# Reshaping a minibinder against SixA

Our starting design was a 67-residue minibinder, set against the phosphohistidine phosphatase SixA from Planctomycetota. Every structure and outcome here was computed, and none was tested experimentally.

Target sequence: MRLLLIRHARAASSHHLPDAERPLTAEGRSEFERVARVVIDNGVTPGFIFYSPARRTTETASILAAVSGLPAHALDIAPWLALGSGCEEVLPRLAQLPSEVTALVGHEPIMSSLTSMLTGSGRLSFSPGTSACLEFDRKIEVGQGRLLWLLEPR

Starting binder: MERFTIEEAEVVVRRSFDLNGRPYVQVEIRLGPTGYSVLYLEEFDEEFVRKIAEELRRAHEEEERRR

A model of the two together, with the target as the first chain:
Amino acid sequence: MRLLLIRHARAASSHHLPDAERPLTAEGRSEFERVARVVIDNGVTPGFIFYSPARRTTETASILAAVSGLPAHALDIAPWLALGSGCEEVLPRLAQLPSEVTALVGHEPIMSSLTSMLTGSGRLSFSPGTSACLEFDRKIEVGQGRLLWLLEPR
Amino acid sequence: MERFTIEEAEVVVRRSFDLNGRPYVQVEIRLGPTGYSVLYLEEFDEEFVRKIAEELRRAHEEEERRR
């Protein structure tokens, strides 16, 4: 069983938009498309994507779905990934995942916190668009994950 | 520190340790003025690095066609 932990791609710093409405930059889209292709070419194709209810995480999830060939029903909005959520809100949701490879698209600091907690690894930074692949034998448990890799687009 | 070329990309490999003392490899991959990626993994994986370099080359070639 594999979990892809993804921080949304680079988003615009628009001072005139509410935070949740900030779109991805053109550069952020291009960078993340490249990351998604590499992830899939490396044999890690998600069967399902959960994403935070922000525009930047929605757009990031949409790119991943398009590159992965996923239909709309393989994506679901996840309020438990919203900005400000902690690991205690996320961990219970990982008990029954809908796919052997499931992606979570969210924010910092929760992505680096989840990675560290699930694998026991030291904390690695998630720059925008970063993807980490975690592997578990049968079920997702704290400290039992193996960090296979983490890829920063820049 | 090791340096070499894969798919026209410059690859720099650094071996280090995380905060728990576990070894890891940091790989920087650079192609042209704008192509850049960083990969962290337990052991160096040339095939994975090659796939990243190929996608950086694709992106560079696509960018050149738009001009």
């Amino acid at each position: 069983m594999r979990l892809l932990l993804i921080r949304h791609a680079r988003a615009a710093s628009s001072h005139h938009l509410p935070d949740a409405e900030r779109p991805l930059t053109a550069e952020g889209r291009s960078e993340f498309e490249r990351v998604a292709r590499v992830v899939i070419d490396n044999g890690v194709t998600p069967g399902f994507i959960f994403y935070s209810p922000a525009r930047r995480t929605t757009e990031t999830a949409s790119i991943l779905a398009a590159v992965s060939g996923l239909p709309a029903h393989a994506l679901d909005i996840a309020p438990w990934l919203a900005l400000g959520s902690g690991c205690e809100e996320v961990l219970p949701r990982l008990a029954q995942l809908p796919s052997e490879v499931t992606a979570l698209v969210g924010h910092e600091p929760i992505m680096s916190s989840l990675t560290s907690m699930l694998t026991g690894s030291g904390r690695l930074s998630f720059s925008p668009g970063t993807s980490a692949c975690l592997e578990f034998d049968r079920k997702i448990e704290v400290g039992q994950g193996r960090l296979l890799w983490l890829l920063e687009p820049r | 520190m090791e340096r070499f070329t894969i798919e026209e990309a410059e690859v720099v490999v650094r071996r280090s340790f995380d905060l728990n003392g576990r070894p890891y490899v940091q790989v920087e991959i650079r192609l042209g003025p704008t192509g850049y990626s960083v990969l962290y993994l337990e052991e160096f994986d040339e095939e994975f690095v090659r796939k990243i370099a190929e996608e950086l080359r694709r992106a560079h070639e696509e960018e050149e066609r738009r001009r």

The binder lay strand to strand with the target, its Val38 and Tyr40 making backbone hydrogen bonds to the target's Glu152 and Leu150. Its helix laid Phe48, Ile52 and Glu55 along a target helix bearing Arg34, Arg37 and Val38.

Each round altered the best design so far, the parent. Residues below are the binder's unless assigned to the target.

## Round 1: Ala59 to Glu

Carrying Ala59 to Glu, the binder was predicted to bind more strongly than the parent. This helix alanine had made no lasting contact, whereas glutamate reached the target's Arg34 and formed a salt bridge. That charge pairing probably explained the gain, and the change was kept.

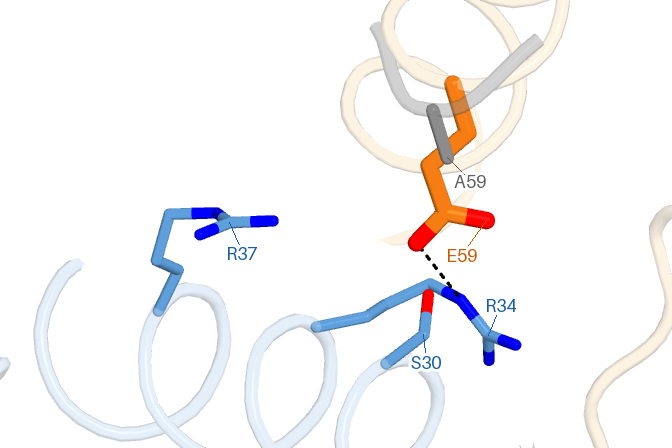
Ala59 to Glu near the target's Ser30, Arg34 and Arg37, with the old side chain gray, the new one orange and target residues blue. Only one of the repeated predictions is pictured each time, with dashes for its possible hydrogen bonds; the text follows the consensus of the predictions, so the two can differ.

## Round 2: Ser37 to Leu, Glu63 to Gln

With Ser37 to Leu and Glu63 to Gln, modelled association was disfavored relative to the parent, which we retained. On the pairing strand, serine's hydrogen bond to the target's Arg34 gave way to leucine resting against the target's Arg34, Leu151 and Pro153. Helix position 63 stayed clear of the target, making leucine the likelier cause.

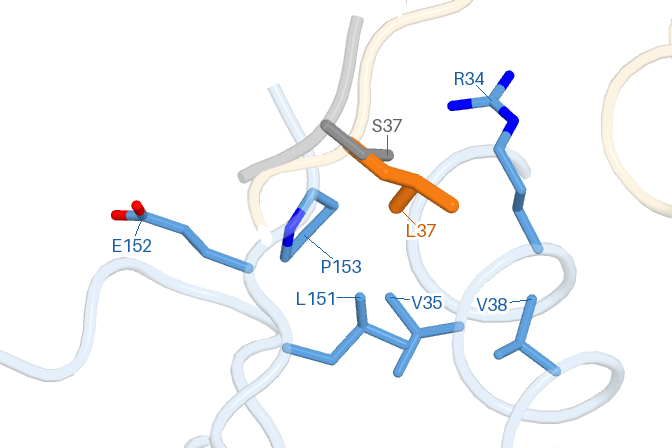
Ser37 to Leu among the target's Arg34, Leu151, Glu152 and Pro153.

## Round 3: Asp18 to Met, Glu62 to Ala

Asp18 to Met with Glu62 to Ala appeared to improve predicted binding, giving a new parent. Strand residue Asp18 had hydrogen-bonded to the backbone of the target's Gly122; methionine held no contact, nor did helix position 62 in either form. Nearby, Phe17 and Leu19 gained contacts with the target's Leu124 and Ser121, respectively. That resettling may have helped, but neither change could be credited alone.

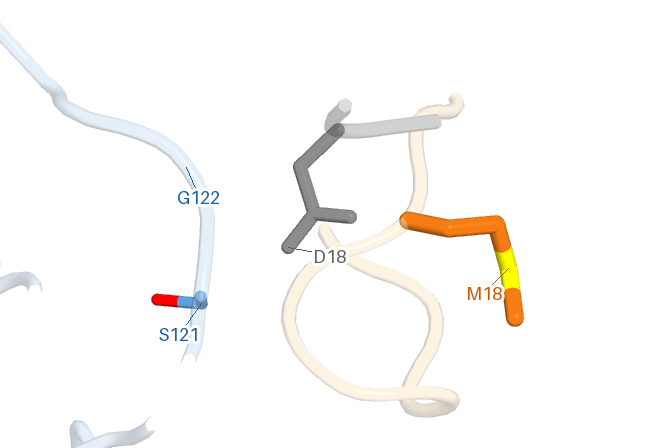
Asp18 to Met beside the target's Ser121 and Gly122.

## Round 4: Tyr40 to Met

Carrying Tyr40 to Met, the binder was predicted to be no different from the parent, which stayed. Tyrosine had touched the target's Leu124 and paired with its Leu150; methionine only grazed its Leu148 and Trp149. A new backbone bond from Gly35 to the target's Arg154 perhaps compensated.

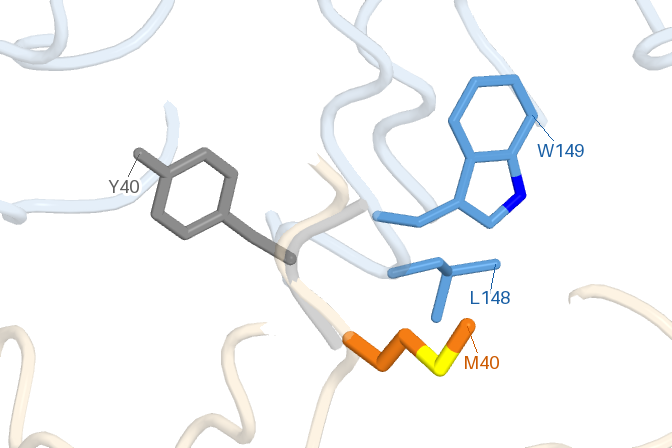
Tyr40 to Met near the target's Leu148 and Trp149, with the old binder overlaid on the new pose.

## Round 5: Ser37 to Asn, Glu55 to Ala

For Ser37 to Asn with Glu55 to Ala, computed association was less favorable, and we dropped both. The binder moved, and asparagine bonded to the target's Glu152 in place of its Arg34. Alanine surrendered Glu55's salt bridge to the target's Arg37 and most of its packing. Either change could have been responsible.

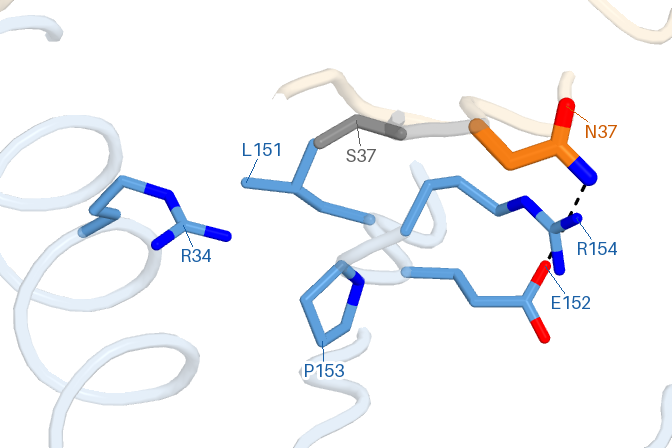
Ser37 to Asn near the target's Arg34, Glu152 and Arg154.

## Round 6: Leu39 to Thr, Glu55 to Gln

Leu39 to Thr with Glu55 to Gln appeared to leave predicted binding unchanged, so the parent stood. In an altered pose, position 39 traded packing against the target's Leu151 for backbone pairing with its Leu150. Glutamine lost the salt bridge but escaped the like charge of the target's Asp41 and hydrogen-bonded to the target helix, possibly an even exchange.

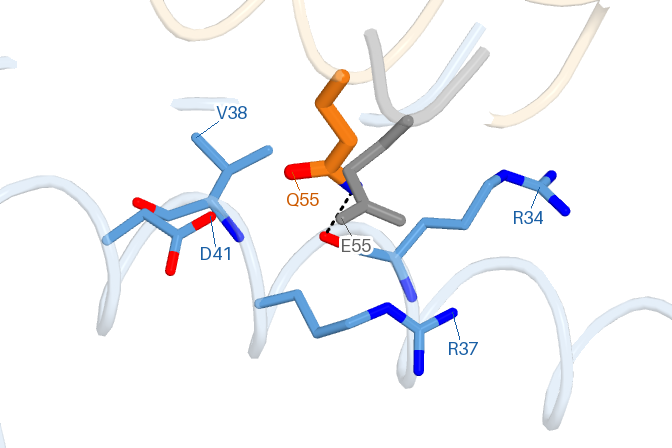
Glu55 to Gln facing the target's Arg34, Arg37, Val38 and Asp41.

## Round 7: Glu63 to Gln

Carrying Glu63 to Gln alone, the binder was expected to bind much like the parent, which remained. Neither side chain engaged the target, pointing again to leucine as the cause in round 2.

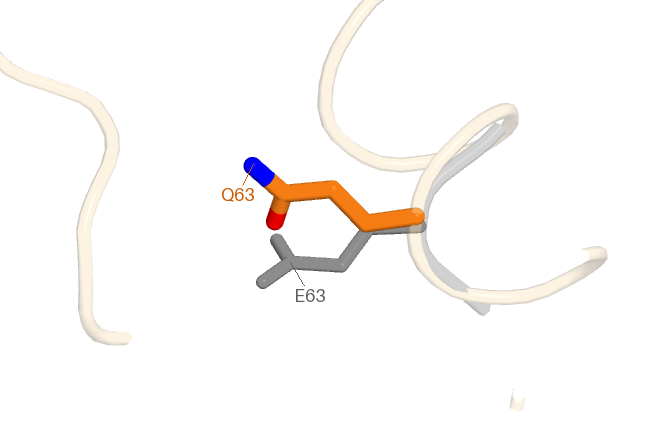
Glu63 to Gln, with no target residue close enough to draw.

## Round 8: Leu19 to Ile, Tyr24 to Ser

With Leu19 to Ile and Tyr24 to Ser, predicted association was strongly disfavored, and both were discarded. Leu19 had lain against the target's loop around Gly122, while Tyr24, on the next strand, had touched the target's Leu147 and hydrogen-bonded to its backbone. Serine would lack that reach, but the variant could not be placed reliably, so the cause remained uncertain.

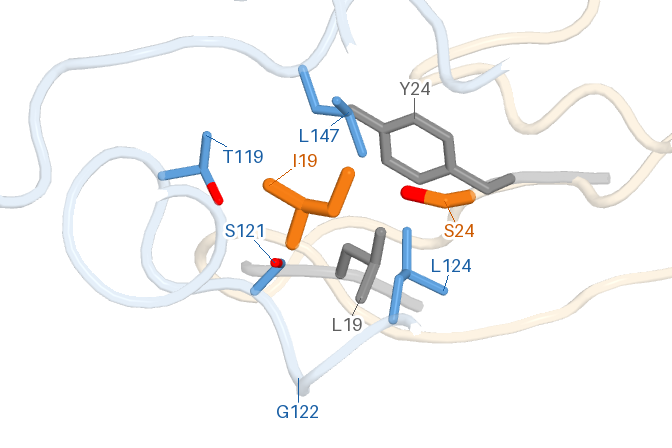
Leu19 to Ile and Tyr24 to Ser, with the target's Ser121, Gly122, Leu124 and Leu147.

## Round 9: Tyr40 to Phe, Arg58 to Leu

Tyr40 to Phe with Arg58 to Leu appeared to strengthen predicted binding, and this became the parent. Phenylalanine met the target's Trp149, and the strand slid by one residue, so Leu39 replaced position 40 opposite the target's Leu150. Gly35 and Glu28 both engaged the target's Arg154. On the helix, leucine made no contact but removed a positive charge near the target's Arg37. Aromatic packing, reduced repulsion or both may have helped.

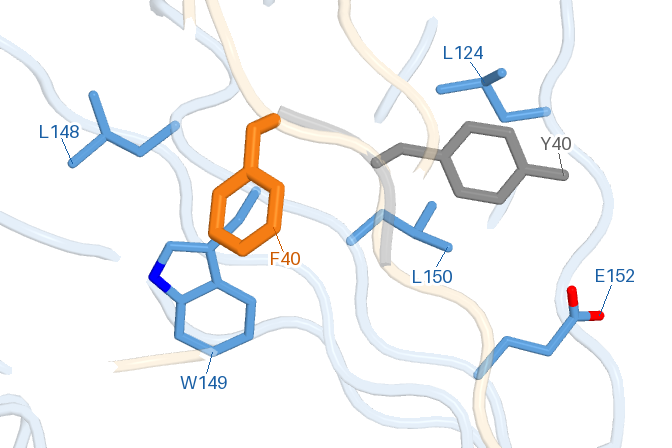
Tyr40 to Phe near the target's Leu124, Trp149 and Leu150.

## Round 10: Leu19 to Ser, Glu59 to Ala

Carrying Leu19 to Ser and Glu59 to Ala, the binder was predicted to be weaker, so we kept the parent. Serine lost leucine's hydrophobic contact with the target's Leu124, and alanine lost the salt bridge to its Arg34. The latter fitted round 1, though both could have mattered.

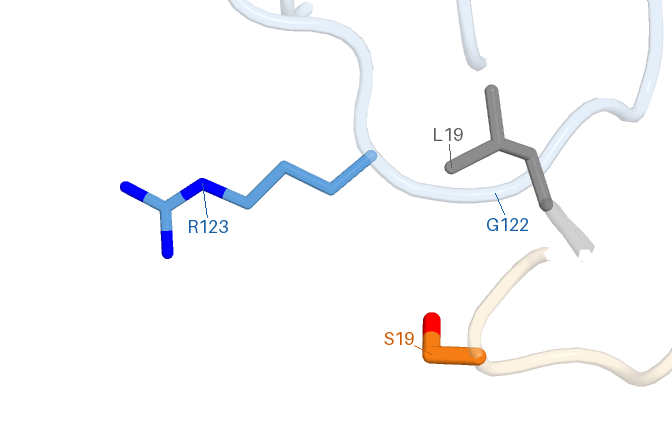
Leu19 to Ser near the target's Gly122 and Arg123, with the old binder overlaid on the new pose.

## Round 11: Leu31 to Phe, Glu55 to Phe

For Leu31 to Phe with Glu55 to Phe, modelled association fell below the parent's, and neither was kept. Strand position 31 never engaged the target. Phe55 exchanged the salt bridge for packing around the target's Val35 and Pro153, and the binder moved, losing Glu28's and Gly35's bonds to the target's Arg154. The ring may have been too bulky here.

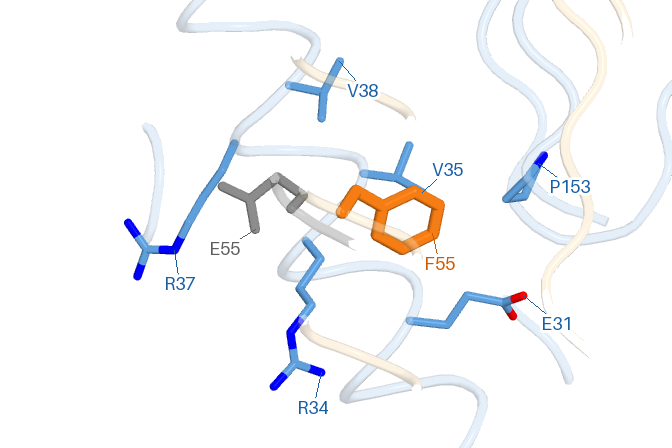
Glu55 to Phe among the target's Glu31, Arg34, Val35 and Pro153.

## Round 12: Ser37 to Leu, Glu55 to Phe

Ser37 to Leu with Glu55 to Phe appeared to impair predicted binding, leaving the parent in place. As the binder repositioned, leucine gave up backbone pairing with the target's Glu152 and leaned against its Arg34 and Pro153. Phenylalanine lay along the target helix without a salt bridge. The added hydrophobic contact apparently did not repay these losses.

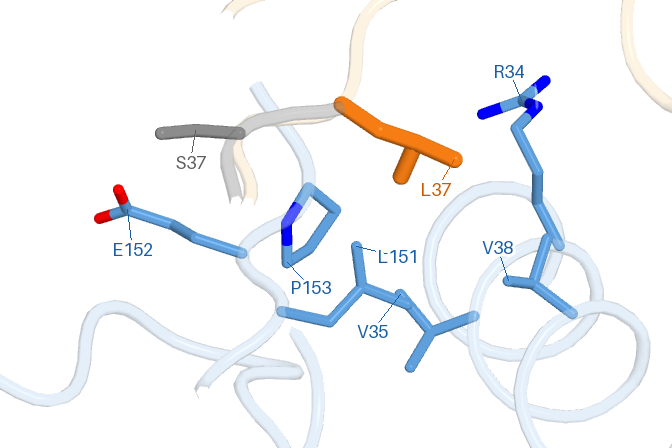
Ser37 to Leu near the target's Arg34, Glu152 and Pro153, with the old binder overlaid on the new pose.

## Round 13: Glu55 to Val, Glu59 to Gln

Carrying Glu55 to Val and Glu59 to Gln, the binder was predicted to match the parent, which stayed. Both salt bridges vanished; valine touched the target's Arg34 and glutamine its Glu31. Relief of repulsion from the target's Asp41 perhaps offset the loss.

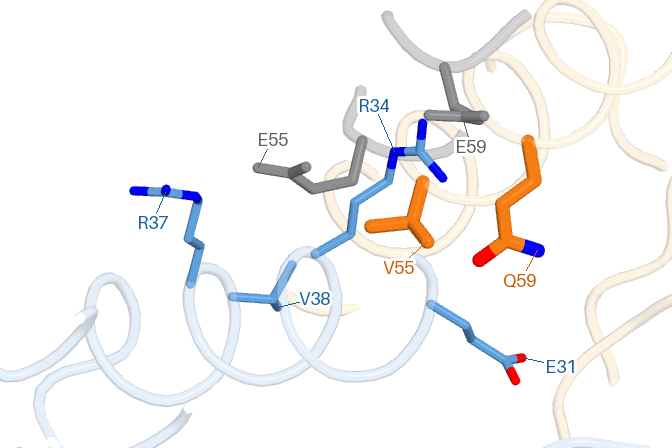
Glu55 to Val and Glu59 to Gln opposite the target's Glu31, Arg34, Arg37 and Val38.

## Round 14: Ser37 to Leu

With Ser37 to Leu alone, computed association was heavily disfavored, and we rejected it. Leucine again settled against the target's Arg34, Leu151 and Pro153. Pairing with the target's Glu152 disappeared, as did Glu28's and Gly35's bonds to its Arg154. Seeking that hydrophobic patch, leucine may have pulled the strand out of alignment.

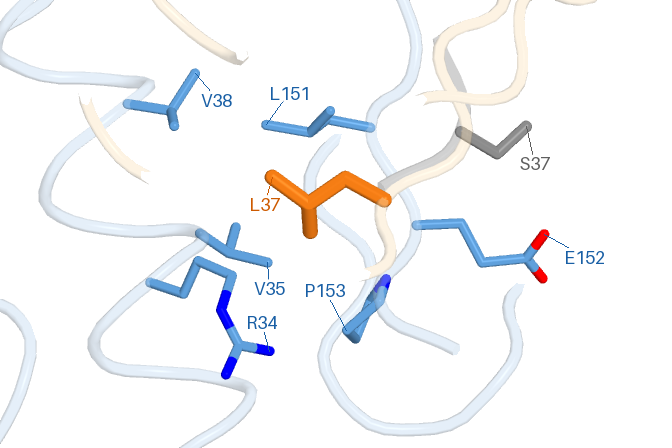
Ser37 to Leu beside the target's Leu151, Glu152 and Pro153, with the old binder overlaid on the new pose.

## Round 15: Asn20 to Asp

Asn20 to Asp appeared to weaken predicted binding and was dropped. This loop asparagine had hydrogen-bonded to the backbone of the target's Thr119. Aspartate bonded to the target's Gly122 instead, and Leu19 and Tyr24 lost their contacts. Aspartate's side chain normally cannot donate a hydrogen bond, which may explain the move.

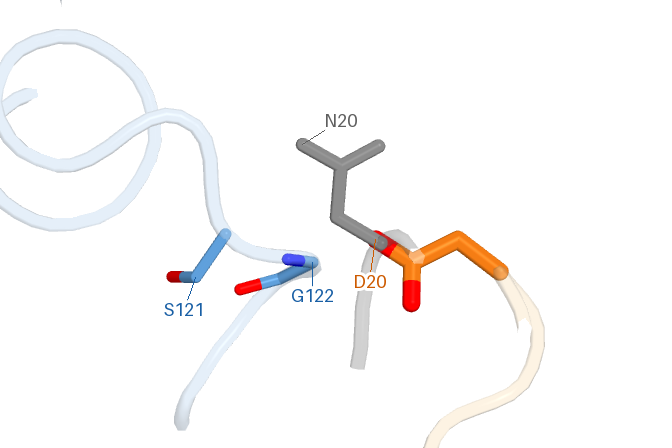
Asn20 to Asp near the target's Ser121 and Gly122, with the old binder overlaid on the new pose.

## Round 16: Glu28 to Gln, Leu56 to Phe

Carrying Glu28 to Gln and Leu56 to Phe, the binder was expected to be weaker, so the parent remained. Neutral glutamine lost the strand's salt bridge to the target's Arg154. On the helix, phenylalanine pressed against the target's Arg34, which leucine had only brushed, and Tyr36 lost that arginine. Lost charge pairing and crowding were both plausible causes.

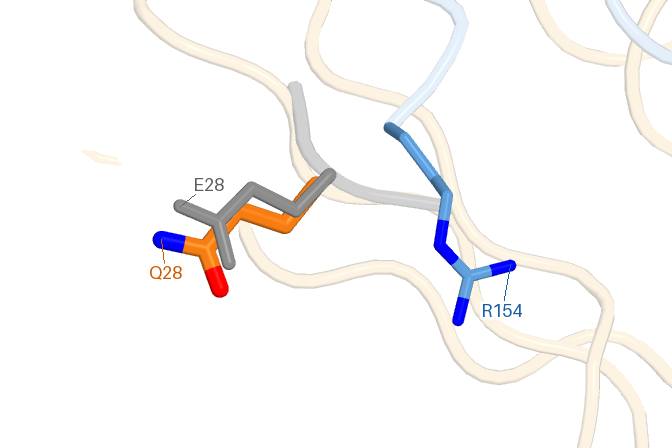
Glu28 to Gln beside the target's Arg154.

## Round 17: Tyr24 to Phe, Glu28 to Tyr

For Tyr24 to Phe with Glu28 to Tyr, predicted association was far less favorable, and we discarded both. Lacking a hydroxyl, Phe24 let go of the target's Leu147, while Tyr28 lost the bridge to its Arg154, and the binder shifted. Removing polar anchors at both ends of the paired strands probably explained the drop.

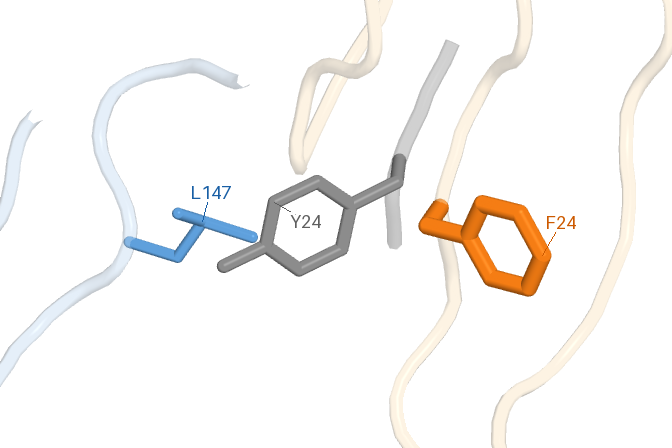
Tyr24 to Phe near the target's Leu147.

## What this target wants

The best design came from round 9 and was predicted to bind far better than the start, through a confidently modelled interface. It carried Met18, Phe40, Leu58, Glu59 and Ala62.

Final binder: MERFTIEEAEVVVRRSFMLNGRPYVQVEIRLGPTGYSVLFLEEFDEEFVRKIAEELRLEHEAEERRR

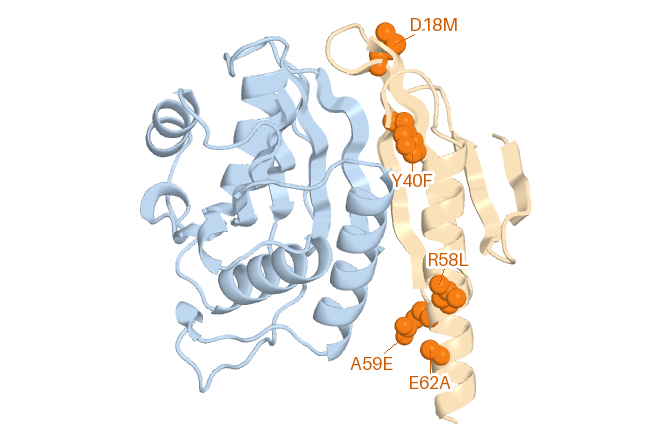
The final complex, target pale blue and binder pale orange, with side chains that differ from the start as orange spheres.

The predictions favored a strand pairing Gly35, Ser37, Leu39 and Leu41 with the target's Arg154, Glu152, Leu150 and Leu148, respectively, with a small serine at 37. Beside it, Tyr36, Phe40, Phe48 and Ile52 covered the hydrophobic surface around the target's Val35, Val38, Trp149 and Leu151.

At the edges, they favored Asn20's amide against the target's loop backbone and Glu59 facing the target's Arg34, although neutral residues at 55 and 59 together were tolerated. Hydrophobic Leu19, hydroxyl-bearing Tyr24 and acidic Glu28 also looked worth keeping, though each was changed only alongside another residue.

The predictions argued against leucine at 37 and aspartate at 20 and, less directly, against bulky rings at 55 or 56 and a positive charge at 58, near the target's arginines.